The target is a bacterial HicB-like antitoxin of toxin-antitoxin system domain-containing protein.

Target sequence: MRYTVVFSRCRDRGYQAYFPAFPEITVWYPTERQCRTAAPAALAVHLEGLRALGEPVPDDVEVVQSHVSVPV

Starting antibody Fv, numbered sequentially along each chain: VH: QVHLVQSGAEVKEPGSSVTVSCKASGGTFSRASYSWVRQAPGQGLEWMGGIIPRYGYATSAQRFQGRVTFTADESTTTVYMDLSSLRSDDTAVYYCARPDDSLPGGFYTPFGRDLASWGQGTLVTVSS VL: EIVMTQSPATLSLSSGERATLSCRASRSIYIVLAWYQQKPGQAPRLLIYDASLRETGFSARFAGSGSGTEFTLTISSLQSEDSAIYYCQQAYEPLALTFGQGTKVEIK

Predicted complex (target, then binder):
């Protein structure tokens, strides 16, 4: 089972992992390596919780990245 | 800092019930989870279950289902464990514990990945 | 439920030696593992979380490693204050936390 994850640098130079299909999952760590290591565990635990509660598992949500320019 | 202060030791008769209280201070009460862990003399740690006061959500480990109840009182920032139909093998130290907001980084689990704060323990002795 | 198995049951070593404690999960828990230290008459203290991240207040002599089903706690250069029982605990099952049975570390 595969889901899209987005890693971004947050305030204080830490890192976050974001799952578009699961906006309720919050993953934050001081380093990118820690965040990348924890992200699969965070997702797996969340899916285990949904299964235990009999809740439906959503389909993946894909991310398309782009840029927009605004006047300064 | 989160501080957890538990009620005092109790001596109980077989077949009776006990309630152990755990008063929390120094942190956010209702959003945290609270676990109960017991330890029989000379034995290991055993997770009994717990409560998340904000949602009124409580769960127990399978071996205690039907005998244990977890409740919370937000006005006194206190959680409670009630264990009924006591037997001599329920003699143990009962701990309350919770995750702590002070750890750098992490991700959410309902009862925490890390029980960083512990009460002092409450000895419950069930006479034989 | 996920069964956590620790070995050895007791580890008797001389001061300054390296202690290696093992913890095995009955199925994968990824890195969702904590280690606790408990001294006589005291509540457990969180030592390691996320399998390898050390809690503030513990010396760098303590190191956790592993993922999946096999985990290790290593104490380099064992000190007298390290005599305690060490427990591993999984939190991968969100509603069913379980502890290992403990490893007692003692100084000869």
């Amino acid at each position: 089972m595969r889901y899209t994850v987005v890693f971004s640098r947050c305030r204080d130079r830490g890192y976050q992992a974001y799952f578009p299909a699961f906006p309720e999952i919050t993953v934050w760590y001081p380093t990118e390596r820690q965040c990348r290591t924890a992200a699969p565990a965070a997702l797996a635990v969340h899916l285990e919780g949904l299964r235990a509660l009999g809740e439906p598992v959503p389909d993946d949500v894909e991310v398309v990245q782009s840029h927009v320019s605004v006047p300064v | 800092q989160v501080h957890l202060v538990q009620s005092g030791a109790e001596v109980k008769e077989p077949g009776s019930s006990v309630t152990v209280s755990c008063k929390a201070s120094g942190g956010t009460f209702s959003r945290a989870s609270y676990s109960w862990v017991r330890q029989a003399p000379g034995q290991g740690l055993e997770w009994m279950g717990g409560i998340i006061p904000r949602y009124g959500y409580a769960t127990s480990a399978q071996r205690f289902q039907g005998r244990v109840t977890f409740t919370a009182d937000e006005s006194t920032t206190t959680v409670y464990m009630d264990l009924s139909s006591l037997r001599s093998d329920d003699t143990a130290v009962y701990y309350c514990a919770r995750p702590d907001d002070s750890l750098p980084g992490g991700f959410y689990t309902p009862f925490g990945r890390d029980l960083a704060s512990w009460g002092q323990g409450t000895l419950v002795t069930v006479s034989s | 439920e996920i069964v956590m198995t620790q070995s050895p049951a007791t580890l008797s070593l001389s001061s300054g030696e390296r202690a290696t404690l093992s913890c095995r999960a009955s199925r994968s828990i990824y890195i969702v593992l904590a280690w606790y230290q408990q001294k006589p008459g005291q509540a457990p203290r969180l030592l390691i979380y996320d399998a390898s991240l050390r809690e503030t207040g513990f010396s760098a002599r303590f190191a956790g490693s592993g993922s999946g089903t096999e985990f290790t706690l290593t104490i380099s250069s064992l000190q007298s204050e390290d005599s305690a029982i060490y427990y591993c605990q999984q939190a991968y099952e969100p509603l069913a936390l379980t502890f290992g049975q403990g490893t007692k570390v003692e100084i000869k």

Every structure and binding effect described here is computed, and however plausible, none has been measured.

The first design carries heavy-chain G105P and comes out far behind the starting sequence in the prediction. Gly105, in CDR-H3, only brushes the target's Trp28 and Tyr29, yet with proline there the complex has no reliable placement. Proline restricts the backbone, which this version of the loop may not tolerate.

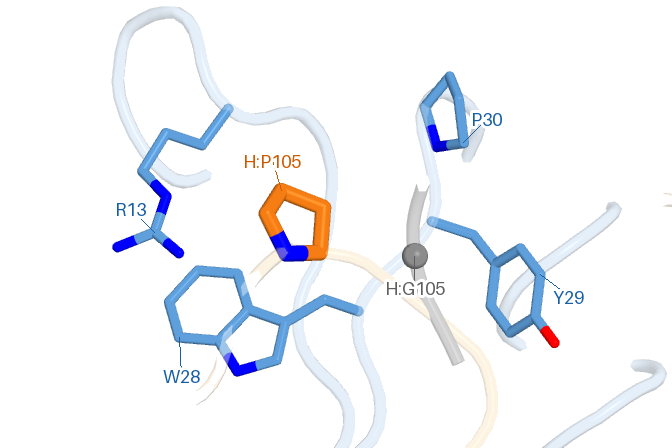
Heavy-chain G105P near target Trp28, Tyr29 and Pro30, with the old side chain gray, the new one orange and target residues blue. Here and below, any dashes link polar atoms that lie close in one sampled model; the text follows the consensus of the predictions, so the two can differ.

Light-chain I31K makes the modelled interaction much weaker. In CDR-L1, Ile31 rests against Thr37 and Ala38 on the target's helix, while the lysine variant cannot be docked with confidence. A charged side chain is probably a poor match for this small, uncharged patch.

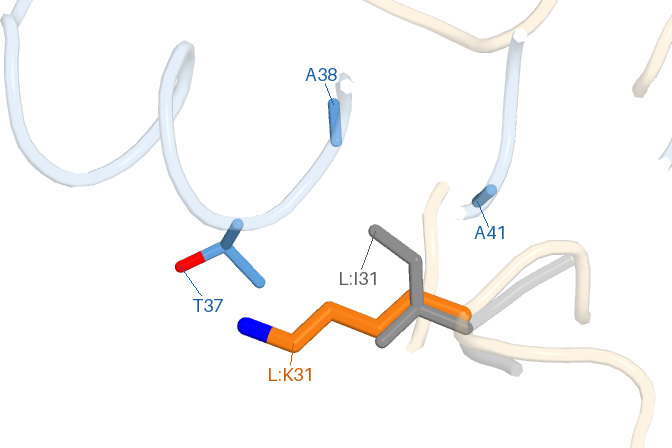
Light-chain I31K, overlaid on the parent's pose, beside target Thr37, Ala38 and Ala41.

With light-chain L53T, the design falls well behind in the prediction. This CDR-L2 leucine lies against the target's Tyr29 and Gln34. Threonine is shorter and more polar, so it may fail to cover the tyrosine ring, though no dependable pose emerges to show this.

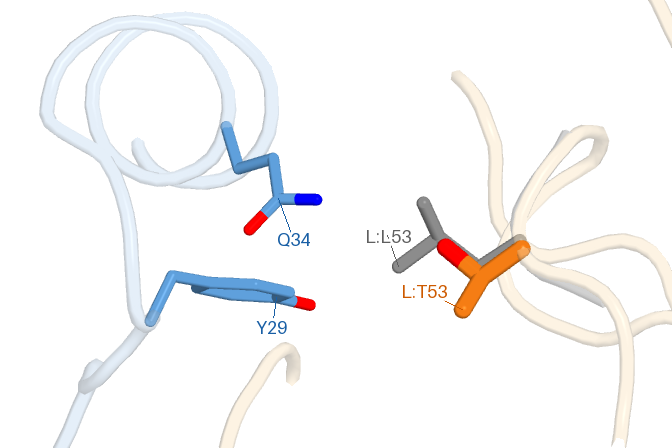
Light-chain L53T, overlaid on the parent's pose, with target Tyr29 and Gln34.

Light-chain I31W sharply weakens the modelled interaction, and the binding arrangement becomes uncertain. Tryptophan is hydrophobic, like the isoleucine that meets target Thr37 and Ala38, but far bulkier. Taken with the lysine result, this suggests that the site needs a compact nonpolar residue.

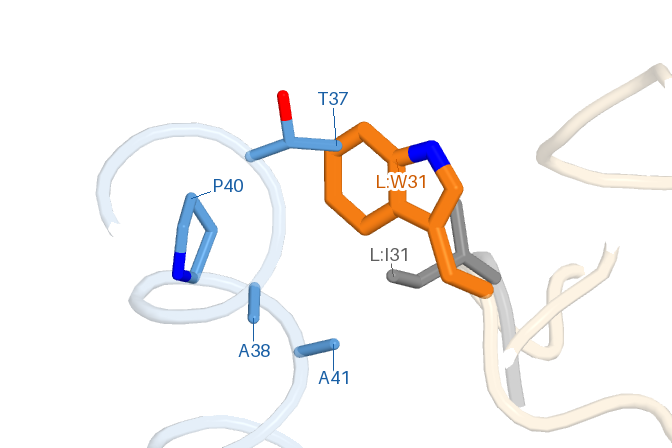
Light-chain I31W, overlaid on the parent's pose, near target Thr37, Ala38, Pro40 and Ala41.

Heavy-chain F111Y comes out ahead in the prediction. Phe111 in CDR-H3 has no lasting contact with the target, whereas tyrosine settles against its His46, Gly49, Leu50 and Leu53. Elsewhere in the heavy chain, Tyr57 reaches target Leu53, Thr109 meets His46, and Tyr108 forms a backbone-to-backbone hydrogen bond with Thr26. In exchange, heavy-chain Phe107 leaves target Tyr29 and Ala38, and light-chain Arg27 loses its salt bridge to Glu48.

The added hydroxyl seems to favor a different seating of the loop, with the ring lying where the target's glycine leaves room on the helix. This design becomes the parent sequence.

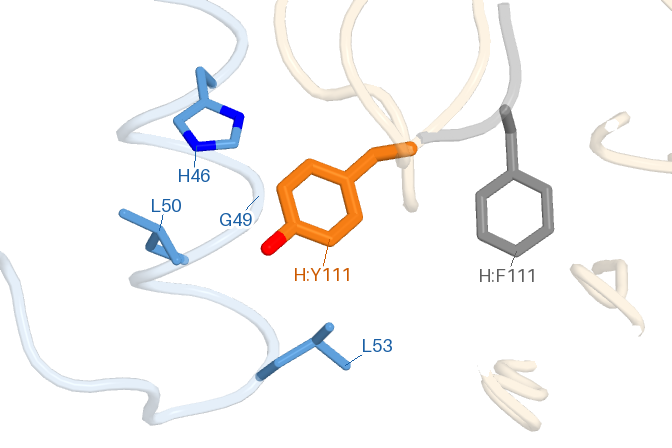
Heavy-chain F111Y, with the old binder overlaid on the new pose, at target His46, Gly49, Leu50 and Leu53.

The modelled interaction gets much weaker with light-chain P94Y. Pro94 in CDR-L3 sits against the target's Val45, and tyrosine touches Gly49 instead. Losing both the valine contact and proline's hold on the loop shape could explain the cost.

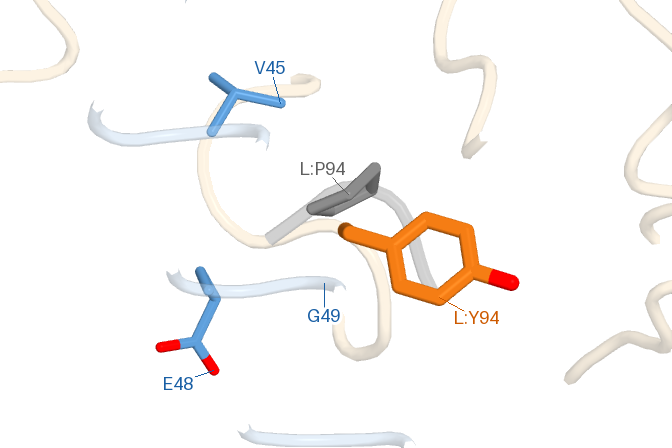
Light-chain P94Y beside target Val45, Glu48 and Gly49.

Heavy-chain G112L trails the parent sequence in the prediction. Neither glycine nor leucine at this CDR-H3 position stays in touch with the target, and light-chain Tyr92 actually gains packing on target Val45. The contacts do not explain the decline, although the loop may need glycine's flexibility.

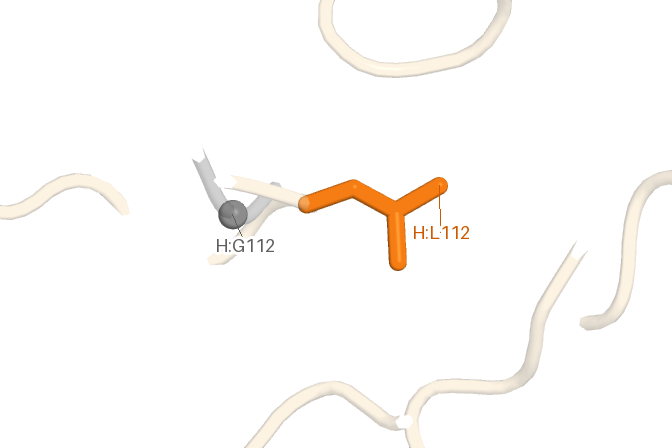
Heavy-chain G112L, with no target residue near enough to be drawn.

Heavy-chain F107W gives a weaker modelled interaction. Phe107 in CDR-H3 fits between the target's strand, at Val27, and its helix, at Ala41, Ala42 and Val45. Tryptophan adds Tyr29 but gives up Ala41, while light-chain Tyr30 comes away from target Pro40. The larger ring appears to fit this hydrophobic groove less well.

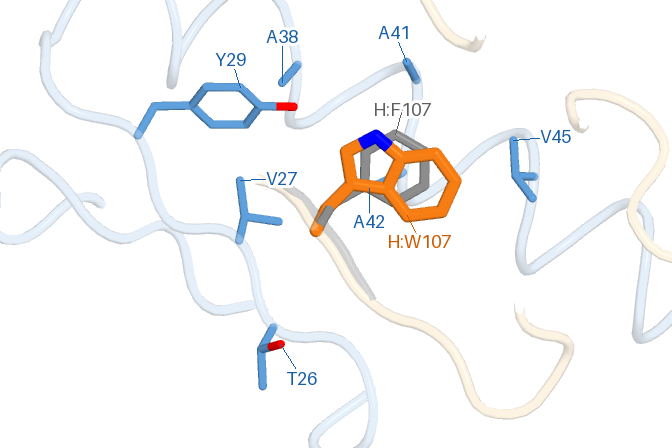
Heavy-chain F107W among target Val27, Tyr29, Ala41, Ala42 and Val45.

Heavy-chain G105P, now made alongside Tyr111, comes out ahead in the prediction. Where glycine only grazes the target's Trp28, proline packs against both Trp28 and Pro30. The only difference from the first design is F111Y, so the reseated loop presumably accepts a rigid ring that the original could not. A mutation's effect can depend on its neighbors, and this one joins the parent sequence.

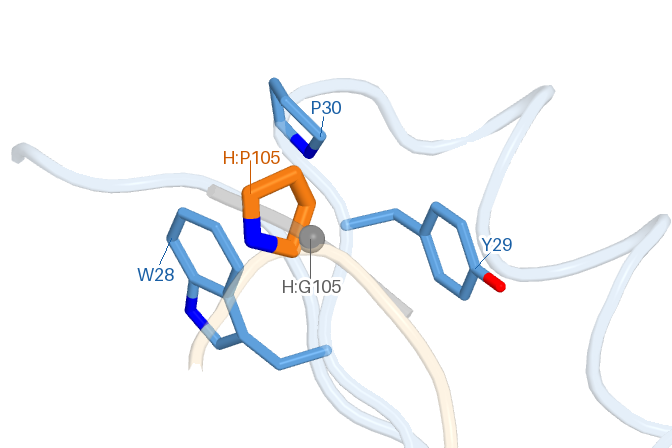
Heavy-chain G105P next to target Trp28, Tyr29 and Pro30.

Heavy-chain G106K leaves the design far behind in the prediction. Gly106 in CDR-H3 hydrogen-bonds, backbone to backbone, with Trp28 on the target's strand, and the lysine variant finds no convincing pose. Lysine has the same backbone groups, so the likely trouble is fitting a side chain into such a close approach.

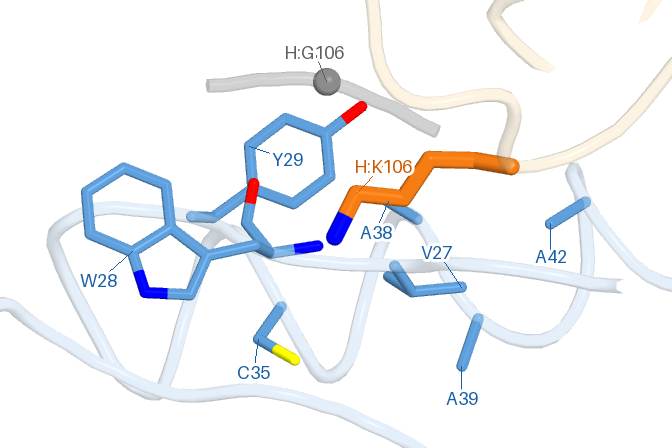
Heavy-chain G106K, overlaid on the parent's pose, near target Val27, Trp28, Tyr29 and Ala38.

Light-chain P94Y, made in the current parent sequence, again weakens the modelled interaction greatly. Proline here touches the target's Val45 and Glu48, and tyrosine trades both for Gly49. The same result in both backgrounds points to a local preference for the compact proline.

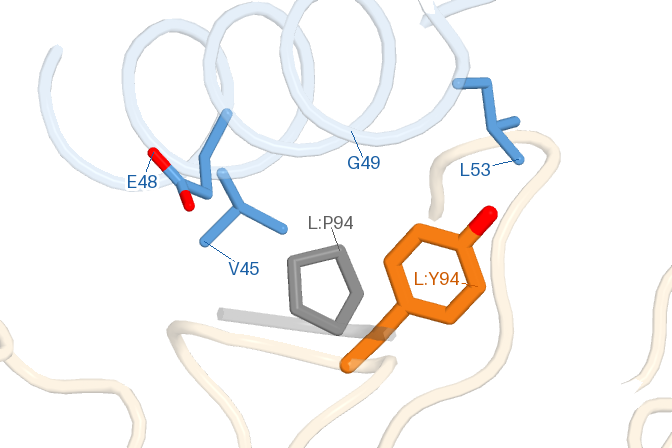
Light-chain P94Y with target Val45, Glu48, Gly49 and Leu53.

For heavy-chain G106N, the prediction is far poorer than for the parent sequence. No trustworthy pose replaces the one in which glycine pairs with the backbone of target Trp28. Since a modest, neutral side chain fares like lysine, the position probably requires glycine's small size or its backbone freedom.

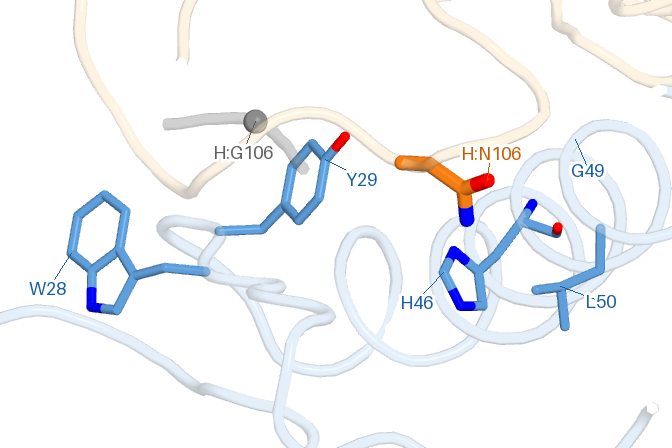
Heavy-chain G106N, overlaid on the parent's pose, with target Trp28, Tyr29 and His46.

Heavy-chain F107Y comes out behind in the prediction. Tyrosine keeps phenylalanine's contacts with target Val27 and Ala42 but loses Ala41 and Val45. Like tryptophan, it adds bulk and a polar group, and this groove seems to prefer a plain phenyl ring.

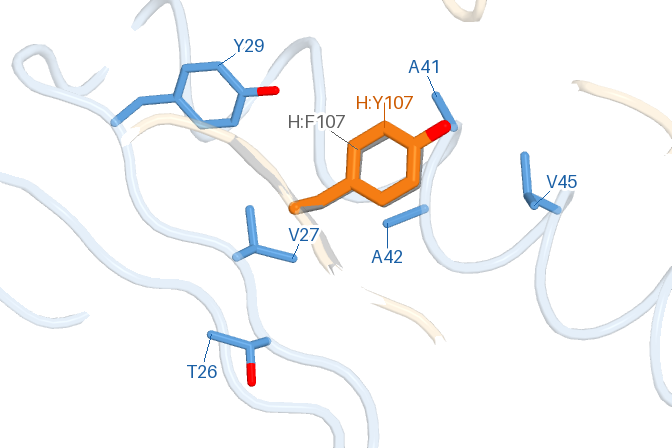
Heavy-chain F107Y among target Val27, Ala41, Ala42 and Val45.

Heavy-chain Y57I leaves the modelled interaction essentially unchanged. Both residues at this CDR-H2 position lean on the target's Leu53, suggesting that either kind of hydrophobic surface will serve. The parent sequence keeps its tyrosine.

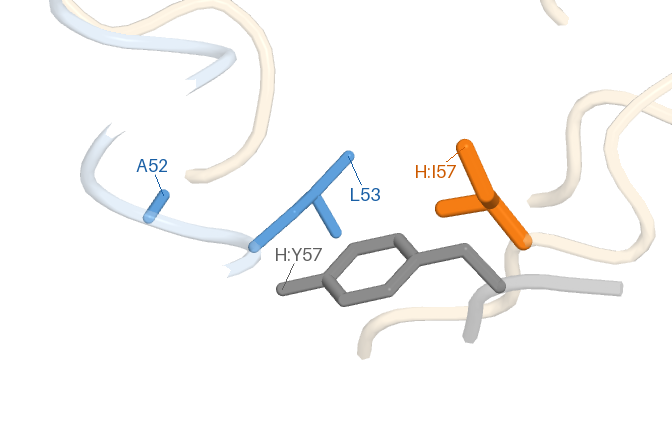
Heavy-chain Y57I beside target Ala52 and Leu53.

With light-chain Y30L, the modelled interaction gets stronger. Tyr30 in CDR-L1 spans the target's Pro40, Ala41 and Ala44, whereas leucine touches only Ala41, and heavy-chain Thr109 gains packing on target Val45. The smaller side chain may let the antibody settle better against the helix, though the contacts alone do not establish this. The mutation is kept.

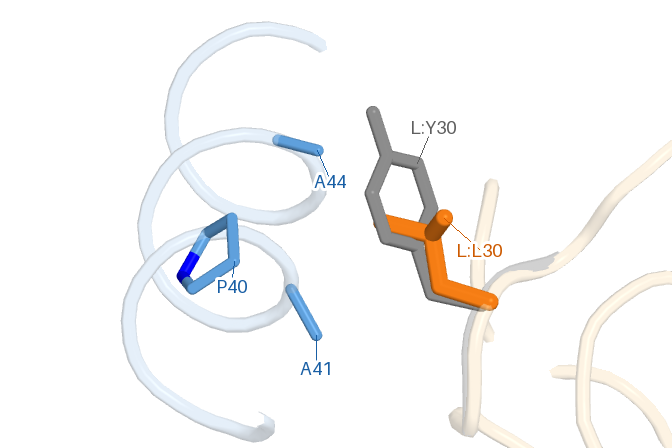
Light-chain Y30L near target Pro40, Ala41 and Ala44.

The best design overall combines heavy-chain G105P/F111Y with light-chain Y30L. It comes out far ahead of the starting sequence in the prediction, with a confidently modelled interface.

Final sequence: VH: QVHLVQSGAEVKEPGSSVTVSCKASGGTFSRASYSWVRQAPGQGLEWMGGIIPRYGYATSAQRFQGRVTFTADESTTTVYMDLSSLRSDDTAVYYCARPDDSLPPGFYTPYGRDLASWGQGTLVTVSS VL: EIVMTQSPATLSLSSGERATLSCRASRSILIVLAWYQQKPGQAPRLLIYDASLRETGFSARFAGSGSGTEFTLTISSLQSEDSAIYYCQQAYEPLALTFGQGTKVEIK

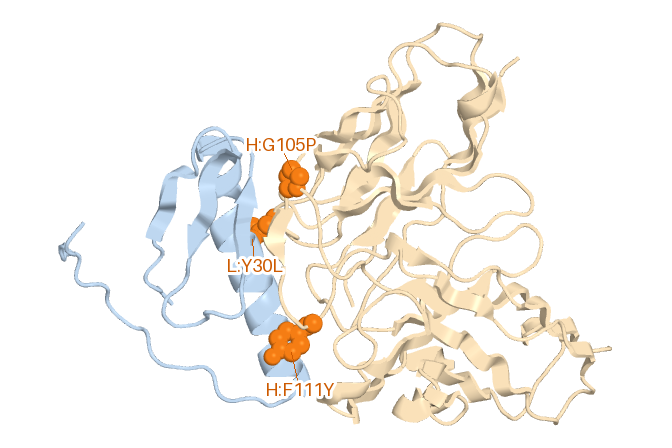
The whole final complex, with the target pale blue, the binder pale orange and the side chains that differ from the start as orange spheres.

For this target, the predictions favor a CDR-H3 that pairs with the exposed strand and packs against the neighboring helix. In the heavy chain, that means glycine at 106 and the backbone of Tyr108 bonding to target Trp28 and Thr26, with phenylalanine at 107 in the groove between Val27 and Val45. Tyrosine at 111 covers the target's His46, Gly49, Leu50 and Leu53, and with it in place, proline at 105 suits Trp28 and Pro30. Heavy-chain position 57 accepts tyrosine or isoleucine against target Leu53.

In the light chain, they favor moderately sized nonpolar side chains: Leu30 and Ile31 on the helix's alanines, Leu53 on target Tyr29, and Pro94 on target Val45. They disfavor replacing heavy-chain Gly106 or Gly112, enlarging heavy-chain Phe107, putting charge or bulk at light-chain 31, and introducing threonine at light-chain 53 or tyrosine at light-chain 94.